Researcher: The target is a histidine triad (HIT) family protein from Agitococcus, possibly just one domain of it.

Target sequence: MPTIFEKIIAGQAPCHKIAETNLALAFLDIRPLSKGHTLVIPKRHSLDLLAIEQHDLFAVMDLAQQVAKRQMTVLAADGITVWQHNRKAGGQDVFHFHTHVIPRWNGKKLNRPAPLATQQELAALAQLLQF

Starting minibinder: MELFRVRIKLNENSYVLIIIEEDGDEYTVYVDWYDDEGISESFSYVHKSAEEAYIDAARAIDYLKGTDEFEDIDPSLSPEERLKILAKKYEDAQ

Modelled complex:
């Protein structure tokens, strides 16, 4: 069965796109741990780090680096957290490889729990961050 | 105990079911995606209050519809009342 990420890639579910390359897509997490929290995924389905083909992995991580640099300049972040989960035991909640790129500010904790952001907030952030 | 439910049509062959359930002091918002073959993706989000759950469900409707209408509904109404107004506008009557 297709995951929500396959639906997003196919245009069958909403997303707030930051950037797209031939092999990868970056879009805002709708339940952001911090302002600008971005997901980067391969367009071809791969379950996790154990399954993803090397050139897709490189394309995802290359785009993730570009997103992180954009967050640093556009949002004036003080740092970036990057993490990626594998399988249920590793904390994976959508079974399509995805890397989180999370901008951080000194003295600010992550949103826990992370409520669903408003569409206006996400649209405005995407407009600022897109490239 | 089910506090709220709405069915939101995405296209001819798919919809999302949003349900709020109360169990003790927990309020869970379920967001279940359906296609021709049944449930395709299911998410659940636990909240400490009914008010938080109502807001979450309303924001889910706005996400699915690409709108931000919940924030524009009469601020003198409770989150539950505002959710019901928003849901009535977008619900898919079977």
């Amino acid at each position: 069965m297709p995951t929500i990420f396959e639906k997003i890639i196919a245009g069958q579910a909403p997303c707030h796109k930051i950037a797209e390359t031939n092999l990868a897509l970056a879009f805002l997490d709708i339940r952001p741990l911090s302002k600008g929290h971005t997901l980067v995924i391969p367009k071809r389905h791969s379950l996790d780090l154990l399954a993803i083909e090397q050139h897709d992995l490189f394309a995802v991580m290359d785009l993730a680096q570009q997103v992180a640099k954009r967050q640093m300049t556009v949002l004036a972040a003080d740092g970036i957290t990057v993490w990626q989960h594998n399988r249920k035991a590793g904390g994976q909640d959508v079974f399509h490889f995805h890397t989180h790129v999370i901008p951080r500010w000194n003295g600010k904790k992550l949103n826990r729990p992370a409520p669903l952001a408003t569409q206006q907030e996400l649209a405005a952030l995407a407009q600022l961050l897109q490239f | 105990m089910e506090l709220f439910r709405v069915r939101i049509k995405l296209n001819e062959n798919s919809y999302v079911l949003i349900i709020i359930e109360e169990d003790g002091d927990e309020y869970t918002v379920y967001v279940d995606w359906y296609d021709d073959e049944g449930i395709s993706e299911s998410f659940s989000y636990v909240h400490k209050s009914a008010e938080e759950a109502y807001i979450d469900a309303a924001r889910a409707i706005d996400y699915l519809k690409g709108t931000d209408e919940f924030e524009d509904i009469d601020p003198s109404l409770s989150p539950e009342e505002r959710l019901k107004i928003l849901a009535k506008k977008y619900e898919d009557a079977q």

Modeller: Nothing here is measured in an assay, and all structures and effects on binding are model predictions.

Researcher: What does E41D/D56E do to the binder?

Modeller: The calculation strongly disfavors it. In the starting design, the binder's Glu41, on strand 4, rests against target Thr3 and hydrogen bonds to the backbone of Ile4. Its Asp56, on helix 1, forms a salt bridge with target Arg31. The variant has no reliable bound structure. Both charges are preserved, so side-chain length may matter, though either substitution could be responsible.

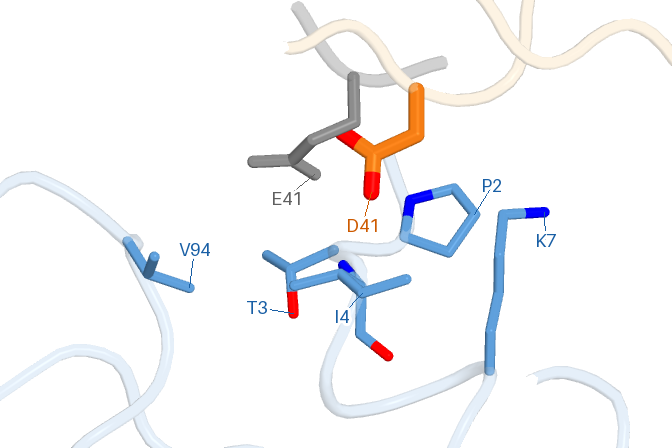
E41D is shown near target Thr3, Ile4 and Lys7, with the old side chain gray, the new one orange and target residues blue. In every panel, a dashed line is a polar contact in that particular model; some don't hold up in repeat predictions, and the text doesn't count them.

Researcher: And Y45K/Y63R?

Modeller: Computed binding goes down sharply. The binder's Tyr45, on strand 4, lies against target Arg31. Its Tyr63, on helix 1, contacts target Pro14, Ile30 and Gln119 and hydrogen bonds to the Pro14 backbone. With both rings replaced, the model cannot place the binder confidently. Positive charges plausibly suit neither the neighborhood of an arginine nor a largely nonpolar patch.

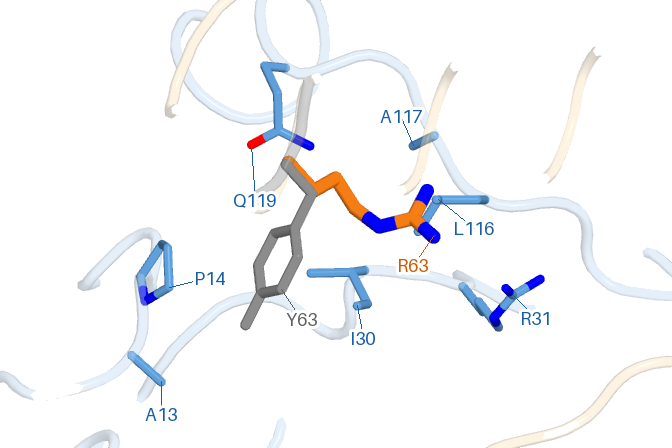
Y63R, laid onto the earlier design's pose, is shown with target residues including Pro14, Ile30 and Gln119.

Researcher: How about D56E/Y63F?

Modeller: The predicted effect is strongly negative, with no dependable pose. Phenylalanine keeps the ring at binder position 63 but lacks the hydroxyl that can bond to the target's Pro14 backbone. That loss is a possible cause, but the longer acid facing target Arg31 could also contribute.

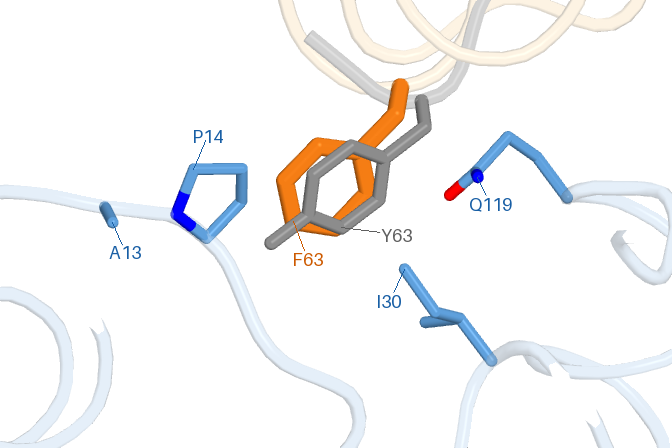
Y63F is shown with target Ala13, Pro14, Ile30 and Gln119.

Researcher: What happens with G66I?

Modeller: It is predicted to be highly deleterious, so the starting design remains the best design so far. Gly66 sits in a binder loop and makes no consistent contact with the target, yet the variant has no trustworthy docked position. The contacts do not explain this result.

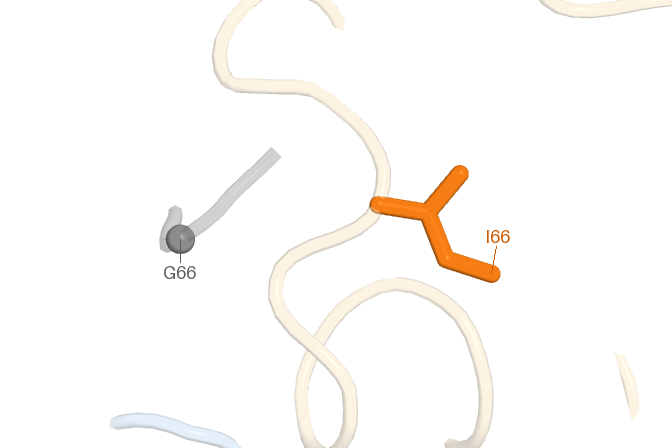
G66I is laid onto the earlier design's pose, with no target residue near enough to be drawn.

Researcher: What about D68N, in the same loop?

Modeller: This variant is favored by the calculation and becomes the best design so far. The binder's Asp68 simply rests against target Gln120. Asn68 keeps that contact and adds hydrogen bonds to Gln120 itself and to the backbone of Gln119 and Gln120. An amide can donate as well as accept hydrogen bonds, whereas a carboxylate only accepts, which may explain the closer match.

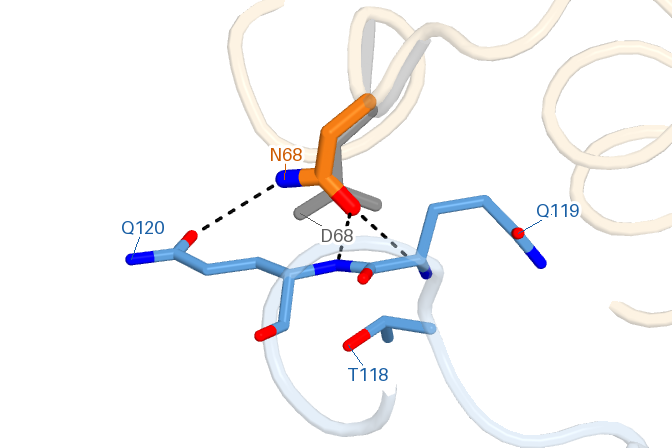
D68N is shown with target Thr118, Gln119 and Gln120.

Researcher: With Asn68 in place, how does Y63W fare?

Modeller: Computed binding falls steeply. Like the tyrosine, the binder's Trp63 contacts target Pro14, Ile30 and Gln119 and bonds to the Pro14 backbone, and it also reaches Ile4. Elsewhere, binder Tyr45 gains contact with target Pro113 and a hydrogen bond to the Ala114 backbone, while binder Asp56 meets target Leu116. These gains do not account for the outcome, and they show that a more extensive interface need not be predicted to bind better.

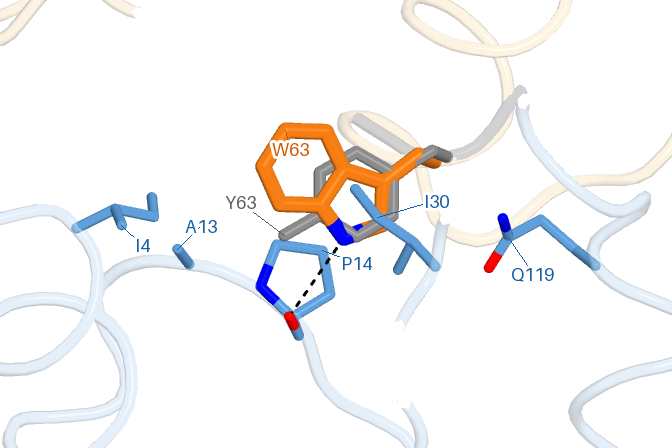
Y63W is shown with target Ile4, Ala13, Pro14, Ile30 and Gln119.

Researcher: And D56E/T67S/N68S?

Modeller: The calculation disfavors it by a wide margin. The binder's Glu56 still pairs with target Arg31, and Ser67 only grazes target Gln119, as Thr67 does. The visible change is at binder position 68, where serine keeps a hydrogen bond to the target's Gln120 backbone but loses asparagine's other interactions. The shorter side chain is a reasonable suspect, although every variant with D56E so far has also fared badly.

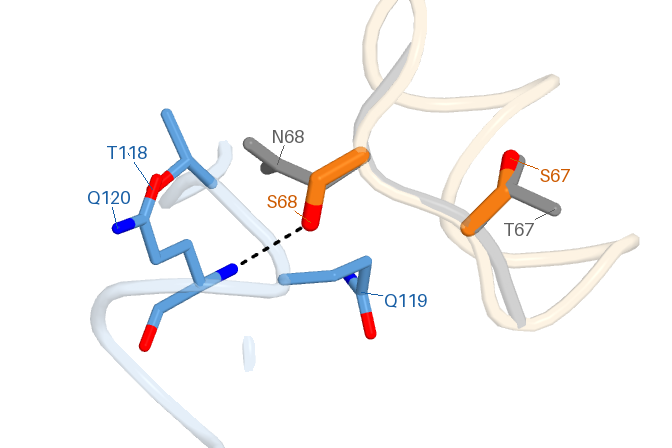
N68S and T67S are shown with target Thr118, Gln119 and Gln120.

Researcher: What does D56Y/D62L give?

Modeller: A large negative predicted effect, and no well-defined complex. Tyrosine at binder position 56 cannot form the salt bridge with target Arg31. Leucine replaces Asp62, a helix 1 residue that just brushes target Gln119. Losing the charge pair seems the likelier cause, but the two are not separated here.

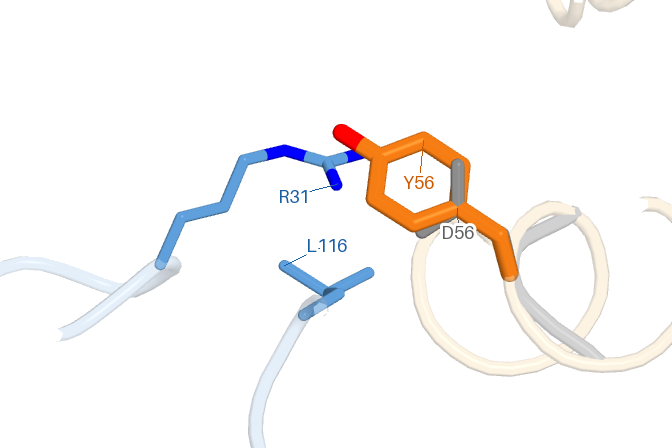
D56Y, laid onto the earlier design's pose, is shown with target Arg31 and Leu116.

Researcher: How does D35N/F43M/E71M do?

Modeller: It is predicted to be very deleterious. In the best design so far, the binder's Phe43, on strand 4, sits against target Ile4. In the binder's loops, Glu71 contacts target Thr118 and Asp35 hardly reaches target Met1. The variant's placement is too uncertain to show new contacts, so no single substitution can be blamed.

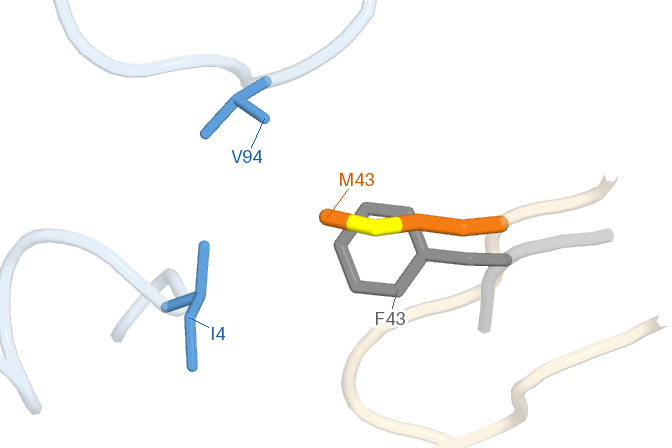
F43M is shown with target Ile4 and Val94.

Researcher: And Y45F?

Modeller: The predicted effect is about neutral, and the substitution is not carried forward. The binder's Phe45 stays against target Arg31 and also touches Pro113, Ala114 and Pro115. This suggests that the ring is enough here and the hydroxyl is dispensable, while the added contacts bring no clear benefit.

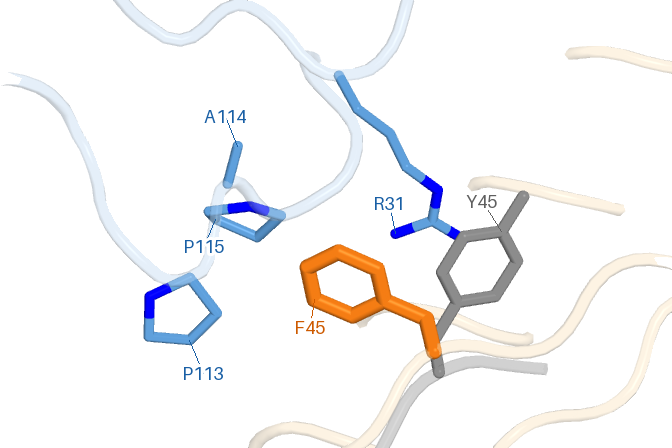
Y45F is shown with target Arg31, Pro113, Ala114 and Pro115.

Researcher: What about A60M/K88E?

Modeller: Computed binding goes up, and both substitutions join Asn68 in the best design so far. On the binder's helix 1, Ala60 scarcely reaches target Leu116, whereas the longer, nonpolar Met60 packs against it. Position 88, on helix 2, has no lasting target contact as either lysine or glutamate. Meanwhile, binder Phe43 loses its contact with target Ile4. Better packing at Leu116 is the natural inference, though the charge reversal may contribute indirectly.

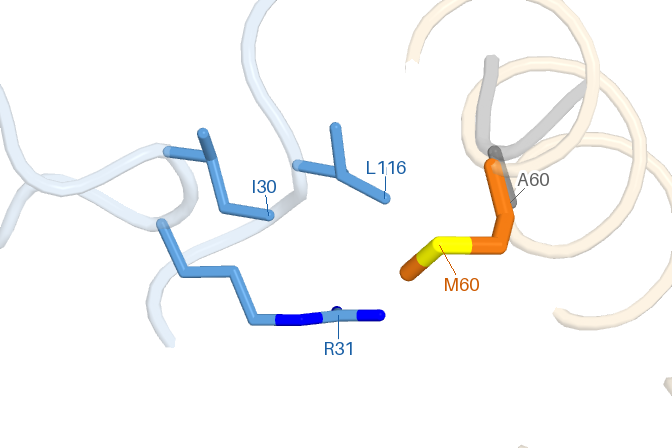
A60M is shown with target Ile30, Arg31 and Leu116.

Researcher: On that background, what does L10M/I39K/G66I do?

Modeller: It is predicted to be beneficial, and all three substitutions are carried forward. The binder's Ile66 now packs against target Pro14, which the glycine did not reach. Met10, on strand 1, lightly touches target Pro14 as well as Gln12, which the leucine already grazed. Loop residue 39 stays in marginal contact with target Met1, and binder Phe43 regains target Ile4.

More nonpolar cover for Pro14 may help, but G66I alone was strongly disfavored in the starting design. Its effect appears to depend on the surrounding sequence, and it cannot take sole credit.

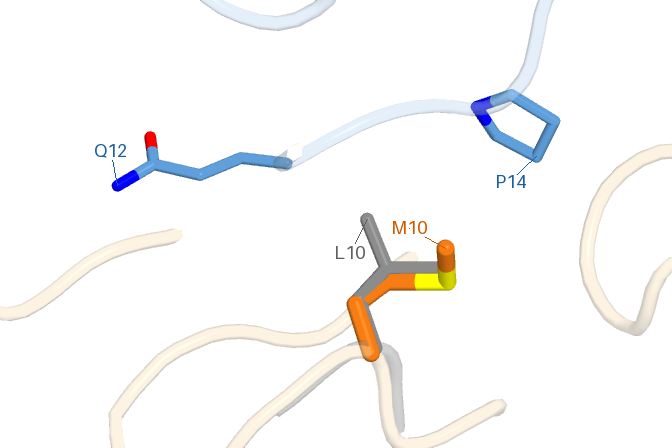
L10M is shown with target Gln12 and Pro14.

Researcher: How does F43M/D62E compare with that design?

Modeller: Computed binding goes down. The binder's Met43 fails to hold the contact Phe43 makes with target Ile4, while Glu62, like the aspartate, only skims target Gln119. Binder Glu41 also stops packing against Ile4. Further away, binder Arg59 loses its hydrogen bond to the target's Leu116 backbone, and binder Asn68 loses one to Gln120. A flexible chain may support Ile4 less well than a ring, though D62E could play a part.

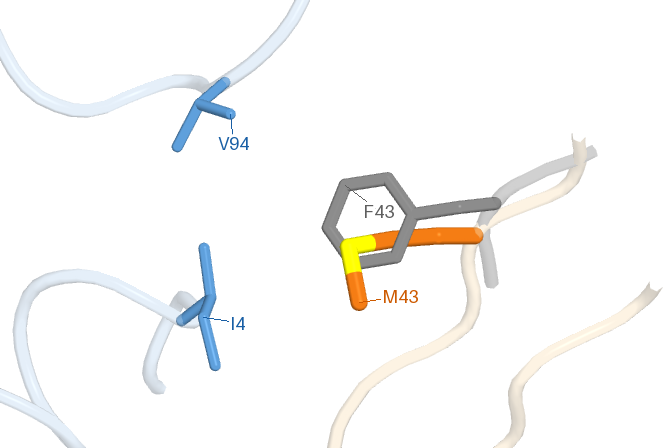
F43M is shown beside target Ile4 and Val94.

Researcher: And F43M/R59F?

Modeller: The calculation heavily disfavors it and finds no convincing bound arrangement. Besides bonding to the target's Leu116 backbone, the binder's Arg59, on helix 1, lies along Leu116 and Thr118. Phenylalanine offers nonpolar surface but no side-chain hydrogen bond donor. The drop exceeds that of F43M/D62E, which hints that the arginine matters, although R59F is not examined alone.

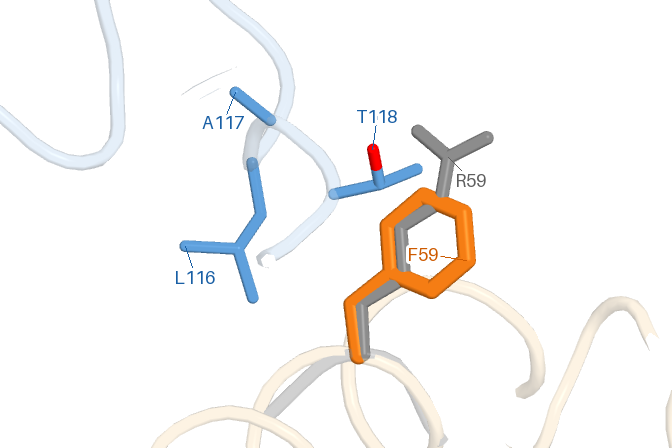
R59F is shown with target Leu116, Ala117 and Thr118.

Researcher: What happens with Y63Q?

Modeller: The predicted effect is large and negative, leaving the binder's position unresolved. Glutamine can donate a hydrogen bond, but it has no ring to lay against target Pro14 and Ile30. Since tryptophan alone also fares badly, the site seems to need tyrosine's particular combination of size, shape and polarity.

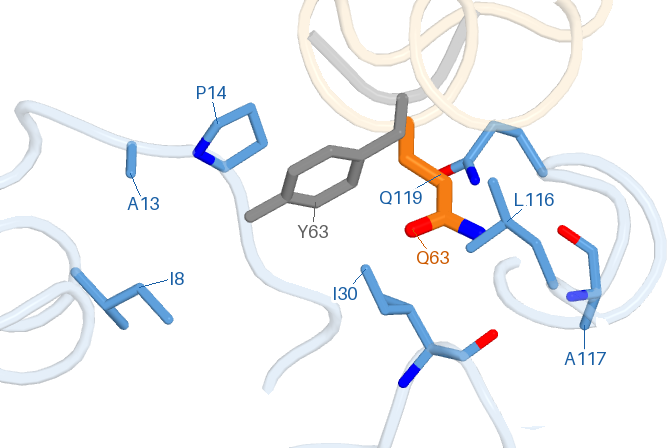
Y63Q, laid onto the earlier design's pose, is shown with target residues including Pro14, Ile30 and Gln119.

Researcher: And F43E?

Modeller: It is predicted to be strongly deleterious. The binder's Glu43 makes only glancing contact with target Ile4. Its neighbor on the strand, Glu41, loses both its packing against target Thr3 and Ile4 and its hydrogen bond to the Ile4 backbone. A charge probably suits this nonpolar spot poorly, and placing it near another glutamate may add repulsion.

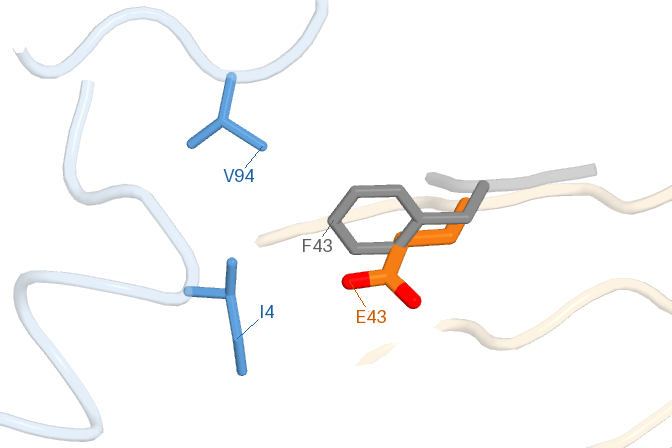
F43E is shown with target Ile4 and Val94.

Researcher: Which design is best overall?

Modeller: The one carrying L10M/I39K/A60M/G66I/D68N/K88E. Its computed binding is far better than that of the starting design, and its interface is predicted with confidence.

Final sequence: MELFRVRIKMNENSYVLIIIEEDGDEYTVYVDWYDDEGKSESFSYVHKSAEEAYIDAARMIDYLKITNEFEDIDPSLSPEERLKILAEKYEDAQ

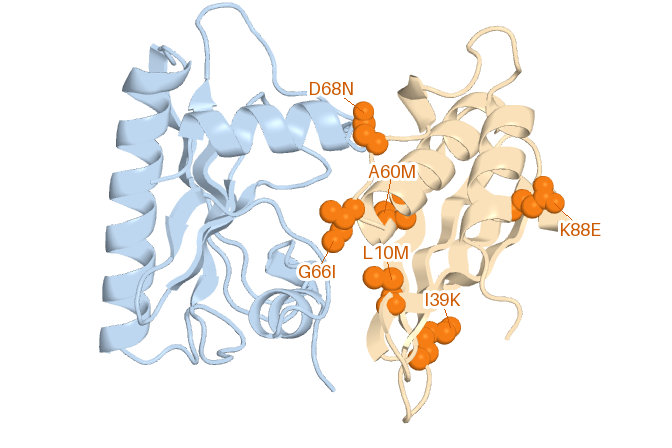
The whole final complex is shown with the target pale blue, the binder pale orange and side chains that differ from the start as orange spheres.

Researcher: What does this target want from a binder?

Modeller: Around the target's N-terminal region, the predictions favor an aromatic Phe43 against Ile4, with Glu41 bonding to the Ile4 backbone. Binder Trp33 covers target Ile4, Lys7 and Ala13, and binder Ser40 hydrogen bonds to Lys7, though neither is varied here.

At target Arg31, they favor Asp56 for the salt bridge and a ring at binder position 45, either tyrosine or phenylalanine. Target Pro14 and Ile30 are best served by binder Tyr63, with Ile66 adding cover for Pro14 in the final sequence context. Along the target's stretch from Leu116 to Gln120, the favored binder combines Arg59 and Asn68 as backbone hydrogen bond partners with nonpolar Met60 against Leu116 and Glu71 against Thr118.

The predictions argue most directly against tryptophan or glutamine at binder position 63 and glutamate at 43. Replacing Glu41, Asp56 or Arg59, or putting methionine at 43 or serine at 68, also looks risky, though that evidence comes from combined substitutions.